The target was the LPS export ABC transporter periplasmic protein LptC from a Flavobacteriales bacterium.

Target sequence: MKYIIPLLAVVIMVSGCSNNYVLKQSTINEYQLSFEDINGIQFYNSHDIVLTNYEEVKSDKSTSKGNLNVNFDKQVDQVIIKANTKGRIIKDLGENKYAVSFEPDNTKQLVFGRRAKDDVFHLQAIEWKNGRGKVQYGDKVYFTHAGADECSLRFNLNRRFKENRKTHVAKGNKVK

Starting minibinder sequence: SNIERLRRFLAKMNKKEQLHALGHFLWEFEEMLEEYGDSDPDIKRQLEELIAAIKQMIEEVKQQ

Predicted structure:
């Protein structure tokens, strides 16, 4: 009965509990995940990431009655990474930071780093001002929406890692 | 004129920004000229004039 209850509780927790995790340093340590393991995990961003570049330019052209008219203006470029977009950790940057790619173009990557307060990996920026971050994304500089630093990485543990987890159920030490 | 509008637009920018904008617009208008070809001679001439002005502005900015 005692040995069945602990084993049953472990099975229930594994079988009936959510496998949806947020990437924390403690999670990496608990499952002894190497970088190769982490590189093989499918991640998803927890929140939308909206990146805006204000330094591009555009022209609006019209042709009417043999006249060319051009208006010159600044163009606002945006990259939108909707919540739950598939992402992959592609580099260990050291200092508890990872490069994460949400697009097939691996030159377009964002940095997620460990926040000491909650041990959770959050979106990082070169600098933060009023909750908005300055980031390099590909060959351009972008600015995030306000509050983007709350974005974390969600994932489900690979069944293989769970099956390789060693469990030892003590048989007890009977006195007689 | 289109040239006057471009100069007013650039006046708000530093040298690096001006060269970036001018390079971008040069590429756009050269592509538009190729697309229009001979379909409208008045538009073609105005594009050629604008492209020439942009090339001259690039050289002027480089000399600053």
């Amino acid at each position: 009965m005692k040995y069945i209850i602990p084993l049953l509780a472990v099975v229930i927790m594994v079988s009936g509990c959510s496998n949806n995790y947020v990437l924390k340093q403690s999670t990496i340590n608990e499952y002894q995940l190497s970088f190769e393991d982490i590189n093989g995990i499918q991640f998803y961003n927890s929140h939308d990431i909206v990146l805006t570049n204000y330094e591009e330019v555009k022209s609006d052209k019209s042709t009417s009655k043999g006249n060319l008219n051009v208006n010159f203006d600044k163009q606002v470029d945006q990259v939108i990474i909707k919540a739950n977009t598939k992402g992959r950790i592609i580099k260990d940057l050291g200092e508890n930071k990872y490069a994460v790619s949400f697009e097939p173009d691996n030159t377009k990557q964002l940095v997620f780093g460990r926040r000491a307060k909650d041990d959770v990996f959050h979106l990082q920026a070169i600098e933060w001002k009023n909750g908005r971050g300055k980031v390099q994304y590909g060959d351009k500089v972008y600015f995030t929406h306000a509050g983007a630093d709350e974005c974390s990485l969600r994932f489900n543990l690979n069944r293989r890692f769970k099956e390789n987890r060693k469990t030892h159920v003590a048989k007890g030490n009977k006195v007689k | 004129s289109n040239i006057e509008r471009l100069r007013r637009f650039l006046a708000k920018m530093n040298k690096k920004e001006q060269l970036h904008a001018l390079g971008h617009f040069l590429w756009e208008f050269e592509e538009m000229l190729e697309e229009y070809g001979d379909s409208d001679p008045d538009i073609k001439r105005q594009l050629e004039e604008l492209i020439a002005a942009i090339k001259q502005m690039i050289e002027e900015v480089k000399q600053q």

All structures and binding outcomes described here came from computation, not measurement.

The first design carried the binder mutations Phe29Tyr in helix 2 and Gln46Asp and Leu47Phe in helix 3. Phe29 had rested against target Lys61, Val70 and Phe72, Gln46 had hydrogen-bonded to the target backbone at Gly66 and Leu68, and Leu47 had contacted that same leucine. Predicted binding was reduced, and the starting sequence remained the parent. No reliable pose emerged, but the shorter aspartate may have been unable to reproduce glutamine's hydrogen bonds.

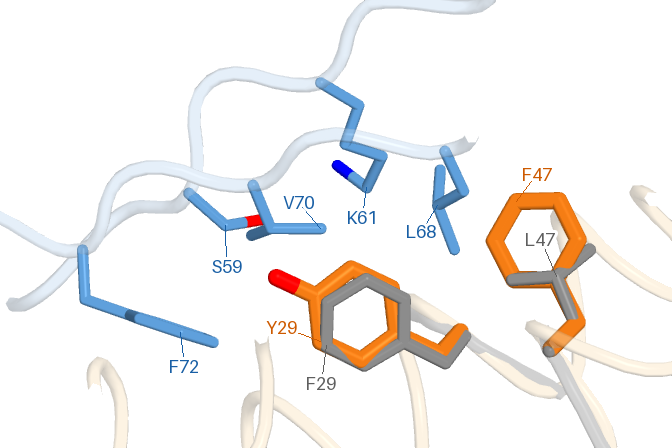
Phe29Tyr and Leu47Phe on the parent pose, with old side chains gray, new ones orange, and target Ser59, Lys61, Leu68, Val70 and Phe72 blue. Each close-up shows one of several predicted models, with close polar atoms joined by dashes; the text goes by what most predictions agree on, which may be fewer bonds.

Glu17Gln and Asp42Ser changed a helix 2 residue without stable target contacts and a helix 3 residue lying against target Gly66. This design was predicted to bind better and became the parent sequence. Gln17 still had no steady partner, whereas Ser42 hydrogen-bonded to the Gly66 backbone. A small hydroxyl plausibly suited the accessible main chain of glycine, although neither mutation was tested alone.

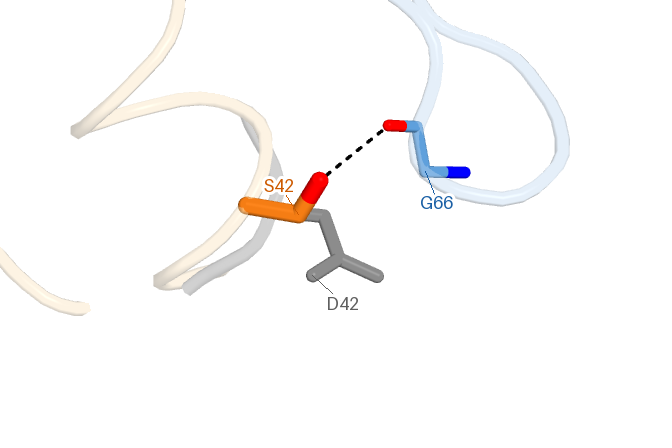
Asp42Ser beside target Gly66.

Ala21Asn, at a helix 2 contact with target Val57, was paired with Leu47Phe, next to target Leu68. Computed binding went down, and the parent was kept. The binder could not be placed with confidence, so crowding by the two larger side chains was only a possible explanation.

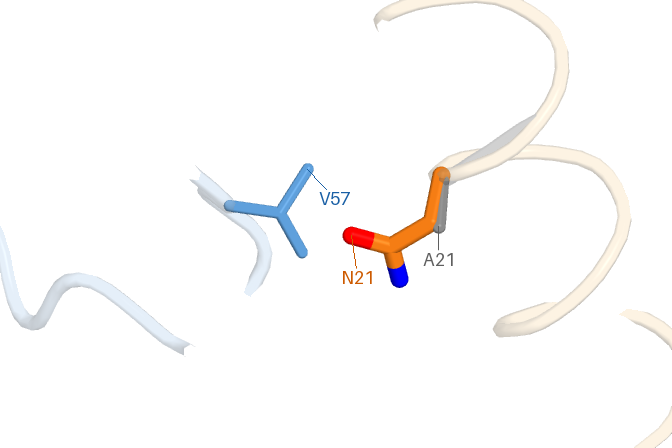
Ala21Asn on the parent pose, near target Val57.

The next design combined Phe9Tyr, Ala21Gln and Glu28Asp. In helix 1, Phe9 had touched target Val57, Phe72, Asp73 and Lys74. Ala21 had also met Val57, while Glu28 had formed a hydrogen bond to target Ser59 and a salt bridge to target Lys61. Predicted binding fell sharply. The pose was uncertain, but added bulk and polarity around Val57 could have disturbed nonpolar packing.

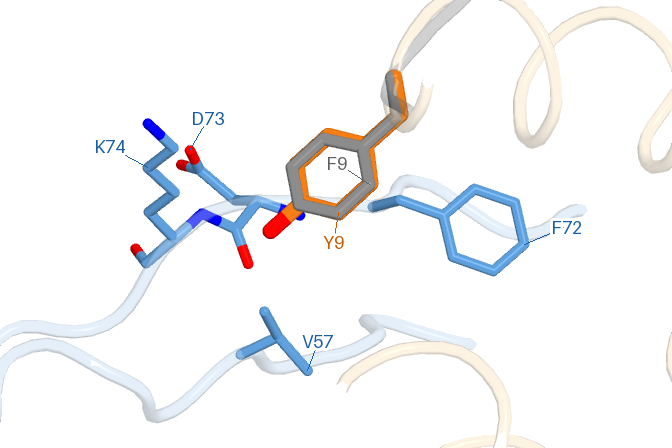
Phe9Tyr on the parent pose, with target Val57, Phe72, Asp73 and Lys74.

Leu6Met and Leu50Ala replaced a helix 1 leucine touching target Phe72 and a helix 3 leucine that only grazed target Val70. The design was predicted to bind far worse. No dependable complex was obtained. Because Leu50 made so little target contact, any role it had may have been in holding the binder's helices together.

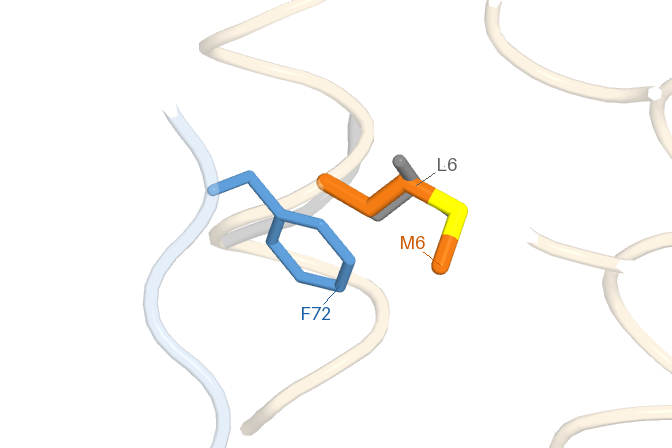
Leu6Met on the parent pose, beside target Phe72.

Arg5Asn and Phe25Met altered two other neighbors of target Phe72. Arg5 had also hydrogen-bonded to the backbone of target Val70, and Phe25, in helix 2, had lain along target Val57, Lys58 and Ser59. Computed binding dropped steeply. The new contacts were unresolved, though asparagine's short reach and methionine's lack of a flat ring were both plausible causes.

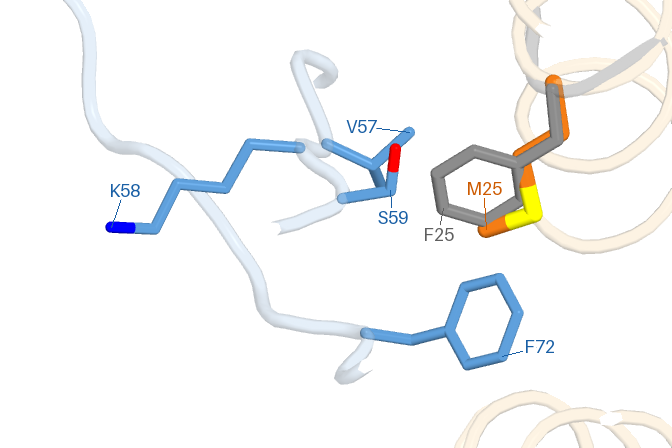
Phe25Met on the parent pose, with target Val57, Lys58, Ser59 and Phe72.

Ala21Pro and Leu50Arg changed the contact with target Val57 and the marginal one with target Val70, respectively. Predicted binding was greatly reduced, and the model settled on no clear pose. Proline interrupts helical hydrogen bonding and arginine is costly to bury, so either could have destabilized the binder itself.

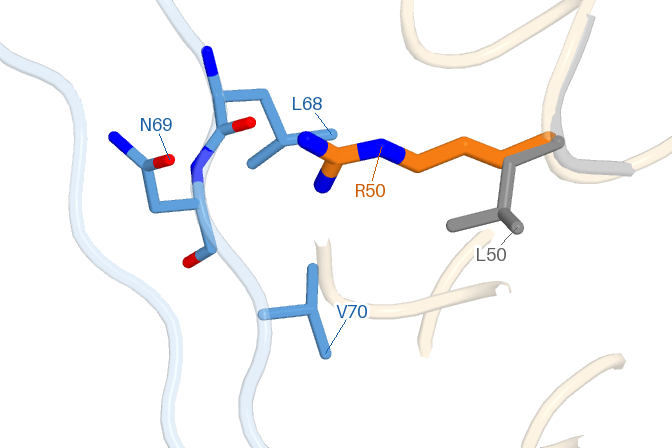
Leu50Arg on the parent pose, near target Leu68, Asn69 and Val70.

Leu6Asp, Gln46Lys and Leu50Phe were introduced together. The original residues had, in order, contacted target Phe72, bonded to the target backbone at Gly66 and Leu68, and brushed target Val70. Computed binding went down substantially. Without a trustworthy pose the cause stayed open, although a carboxylate was probably a poor partner for the Phe72 ring.

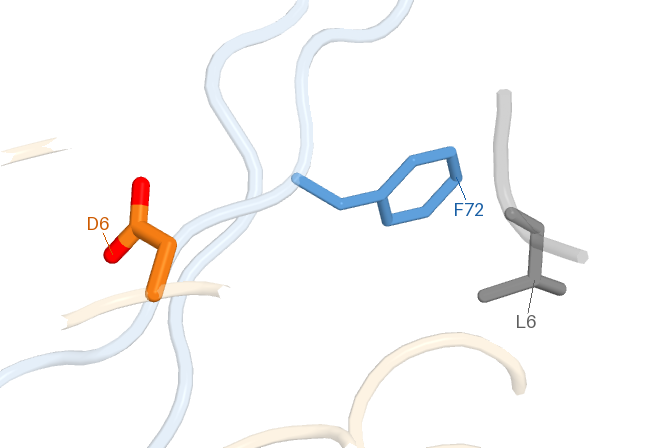
Leu6Asp on the parent pose, beside target Phe72.

Phe9Asp and Phe25Tyr modified two aromatic residues that had both touched target Val57 and Phe72. This design was predicted to bind worse, leaving the parent sequence unchanged. Its placement was uncertain, but removing one ring and adding a hydroxyl to the other presumably made this face less suited to hydrophobic partners.

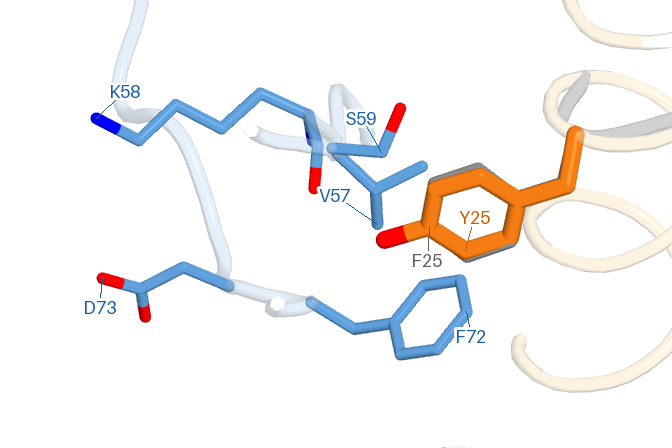
Phe25Tyr on the parent pose, with target Val57, Lys58, Ser59, Phe72 and Asp73.

Another design contained Glu4Asp, Glu28Tyr and Gln46Glu. Glu4 in helix 1 had lacked a steady partner, Glu28 had engaged target Ser59 and Lys61, and Gln46 had bonded to target Gly66 and Leu68. Predicted binding was reduced. In a shifted pose, Asp4 remained unengaged, Tyr28 met target Glu56 and bonded to the Val57 backbone, and Glu46 kept the hydrogen bond to Leu68 but not Gly66. Binder His20 gained bonds to target Thr52 and Arg132. These apparently did not offset the losses, which included the Lys61 salt bridge and the bond from binder Arg5 to target Val70.

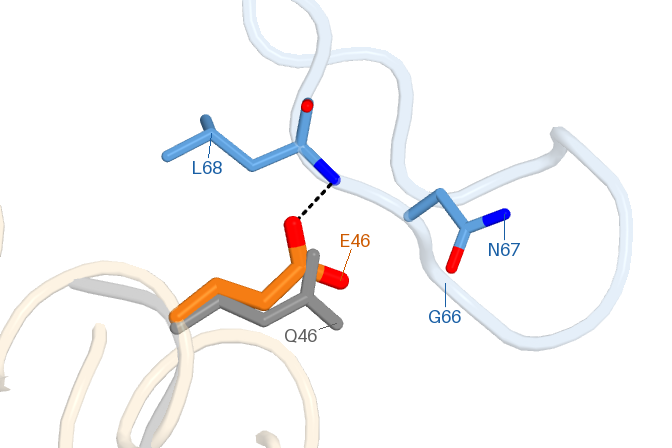
Gln46Glu with target Gly66, Asn67 and Leu68, the parent overlaid on the new pose.

His20Asn, His24Gln and Met32Asp all lay in helix 2. His20 had skimmed target Glu55 and Glu56, His24 had contacted target Val57, and Met32 had leaned on target Lys61. Predicted binding was greatly improved, and this design became the parent sequence.

The binder shifted, with Asn20 and the backbone of Leu19 hydrogen-bonding to target Arg132. Gln24 bonded to target Asn53 and the Tyr54 backbone and touched target Phe143, while Asp32 stayed against Lys61. Binder Phe9 and Ala21 left Val57, and Phe9 and Met13 now met Tyr54. The two amides, each able to donate and accept hydrogen bonds, may have anchored this arrangement, but the three mutations were not separated.

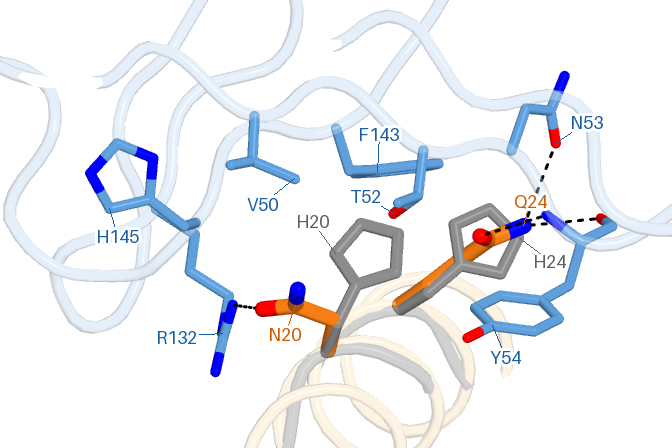
His24Gln and His20Asn near target Asn53, Tyr54, Arg132 and Phe143, the parent overlaid on the new pose.

Leu47Ile and Leu50Met followed in helix 3, where Leu47 had sat against target Leu68 and Leu50 had lightly touched target Leu68 and Val70. Computed binding fell markedly. Ile47 scarcely reached Leu68, and Met50 only grazed target Phe72. Binder Phe9 returned to target Val57, and the contacts of Phe9 and Met13 with target Tyr54 and of Leu19 with target Arg132 disappeared. Modest changes in side-chain shape thus seemed to propagate across the interface.

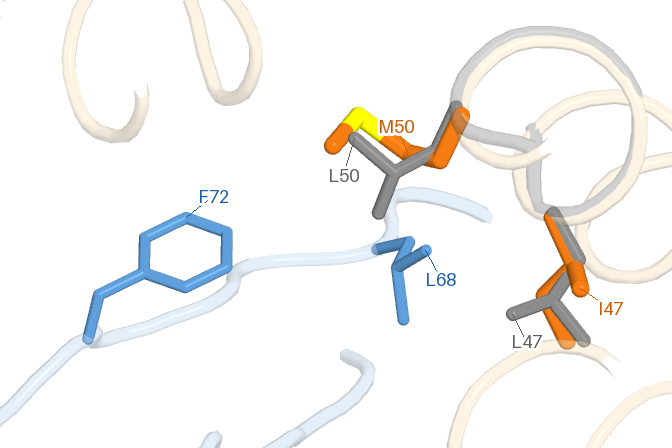
Leu47Ile and Leu50Met with target Leu68 and Phe72, the parent overlaid on the new pose.

Phe9Tyr was then combined with Gln24Lys. Phe9 had contacted target Tyr54, Phe72 and Lys74, and Gln24 had hydrogen-bonded to target Asn53 and Tyr54. The design was predicted to bind much worse and gave no credible pose. Lysine's charged amine cannot accept hydrogen bonds as an amide does, though the added tyrosine hydroxyl may also have contributed.

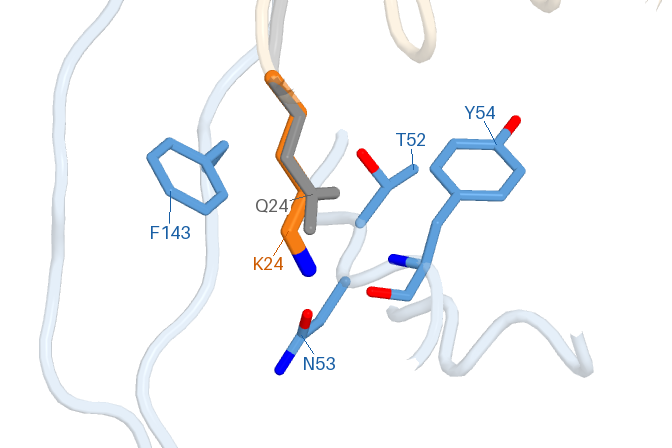
Gln24Lys on the parent pose, with target Thr52, Asn53, Tyr54 and Phe143.

Leu19Ile and Ala21Ile affected the residue whose backbone bonded to target Arg132 and the alanine now lying against target Tyr54. Predicted binding was strongly reduced. Both local interactions survived, but binder Phe9, Met13 and Phe25 all lost contact with Tyr54. The bulkier residue at position 21 may have held the tyrosine away from them.

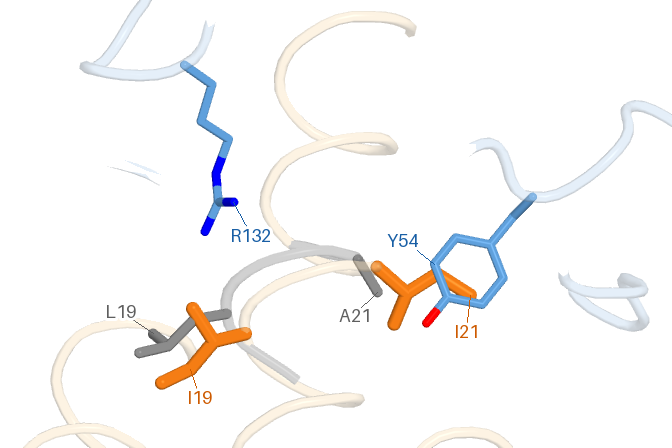
Ala21Ile and Leu19Ile with target Tyr54 and Arg132.

Asn20Asp and Trp27Phe were also in helix 2. Asn20 had bonded to target Arg132, and Trp27 had covered target Glu127 to Lys129, Arg132 to Lys134, and Phe143. Predicted binding was essentially unchanged, and the parent was retained. Asp20 formed a salt bridge with Arg132, while Phe27 kept the tryptophan's contacts except Arg132 and Gly133. Binder Glu30 lost its salt bridge to target Lys129, and binder Glu34 approached the like-charged target Glu127. Gains and losses may have cancelled.

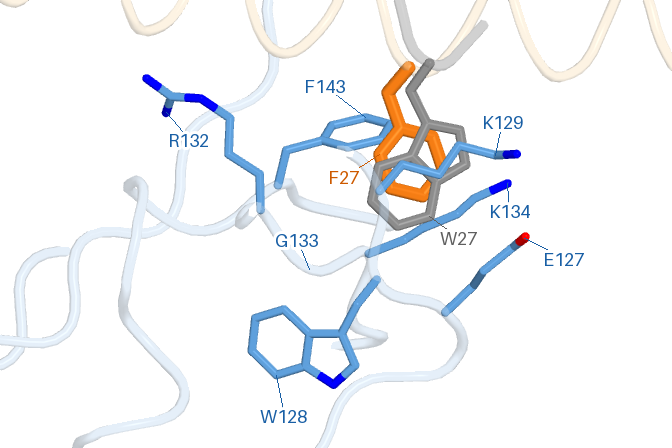
Trp27Phe among target Glu127, Trp128, Lys129, Arg132, Gly133, Lys134 and Phe143.

Asn2Ser, Gln24Met and Trp27Glu involved three sites. Asn2 in helix 1 had bonded to the target backbone at Leu68 and Val70, Gln24 had bonded to target Asn53 and Tyr54, and Trp27 had occupied the patch around target Trp128. Computed binding went down sharply. Although the pose was undetermined, serine's shorter reach, methionine's lack of an amide and the missing indole ring could each have mattered.

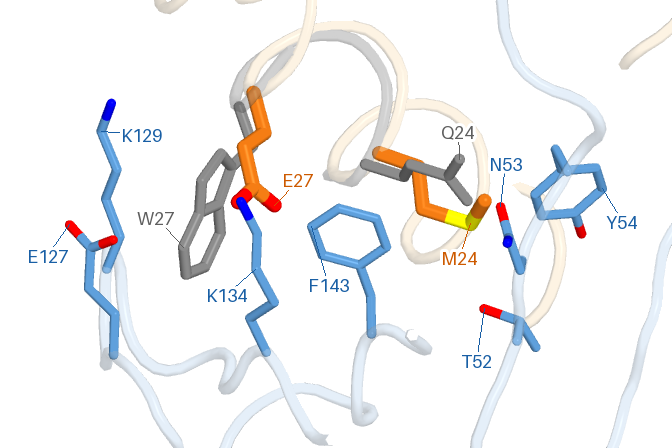
Trp27Glu and Gln24Met on the parent pose, near target Asn53, Tyr54, Glu127, Lys129, Lys134 and Phe143.

Arg5Lys was paired with Lys16Phe. Arg5 had hydrogen-bonded to target Asn69 and the Val70 backbone, whereas Lys16 in helix 2 had made no lasting target contact. Computed binding went up, and both mutations entered the parent sequence. Lys5 preserved those bonds and also touched target Phe72, while Phe16 settled against target Val50 and His145. The ring probably extended the buried surface, though its contribution was not isolated.

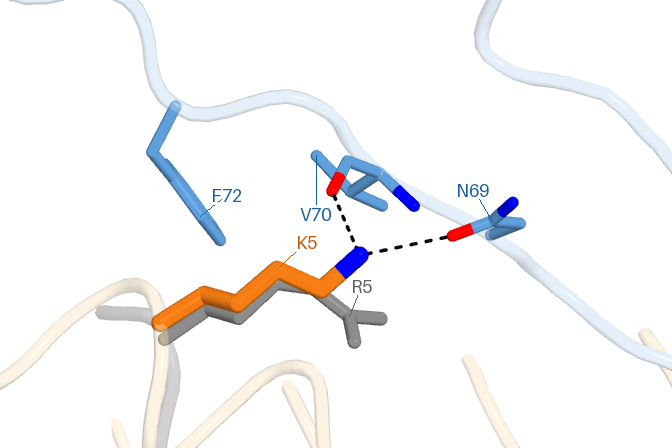
Arg5Lys with target Asn69, Val70 and Phe72.

Ala21Phe and Gln46Tyr replaced the alanine beside target Tyr54 and the glutamine bonded to the target backbone at Gly66 and Leu68. This design was predicted to bind far worse. It had no well-defined pose, but the result was consistent with crowding at position 21 and loss of the amide's hydrogen bonds at position 46.

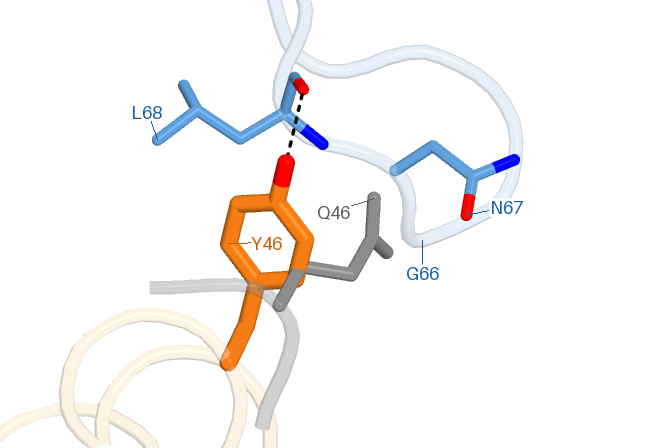
Gln46Tyr with target Gly66, Asn67 and Leu68.

The best design carried Arg5Lys, Lys16Phe, Glu17Gln, His20Asn, His24Gln, Met32Asp and Asp42Ser. It was predicted to bind far better than the starting sequence, with a confidently modelled interface.

Final sequence: SNIEKLRRFLAKMNKFQQLNALGQFLWEFEEDLEEYGDSDPSIKRQLEELIAAIKQMIEEVKQQ

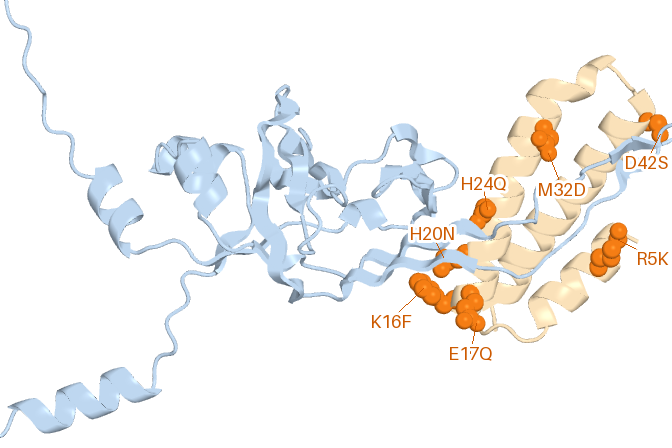
The whole final complex, with the target pale blue, the binder pale orange and side chains differing from the start as orange spheres.

Overall, the predictions favored a nonpolar binder face, formed by Leu6, Phe9, Met13, Ala21, Phe25 and Phe29, over target Tyr54, Val70 and Phe72, with binder Ile43 and Leu47 against target Leu68. They also favored aromatic residues at binder position 16, by target Val50 and His145, and position 27, by target Trp128 and Phe143. At position 27, phenylalanine was tolerated in place of tryptophan when accompanied by Asp20.

The preferred polar residues largely engaged the target backbone: amides at binder positions 2, 24 and 46, serine at 42, and lysine or arginine at 5. Asparagine or aspartate at position 20 paired with target Arg132, and binder Glu30, Glu31 and Asp32 formed salt bridges with target Lys129, Lys134 and Lys61, respectively.

The predictions disfavored designs that replaced binder Ala21 with proline or larger residues, substituted Phe9, Phe25 or Phe29 even with tyrosine, removed Gln24 or Gln46, or put glutamate at position 27. The same held for changes to Leu6, Leu47 or Leu50, however conservative. Because every design carried several mutations, these preferences were inferred from combinations rather than single substitutions.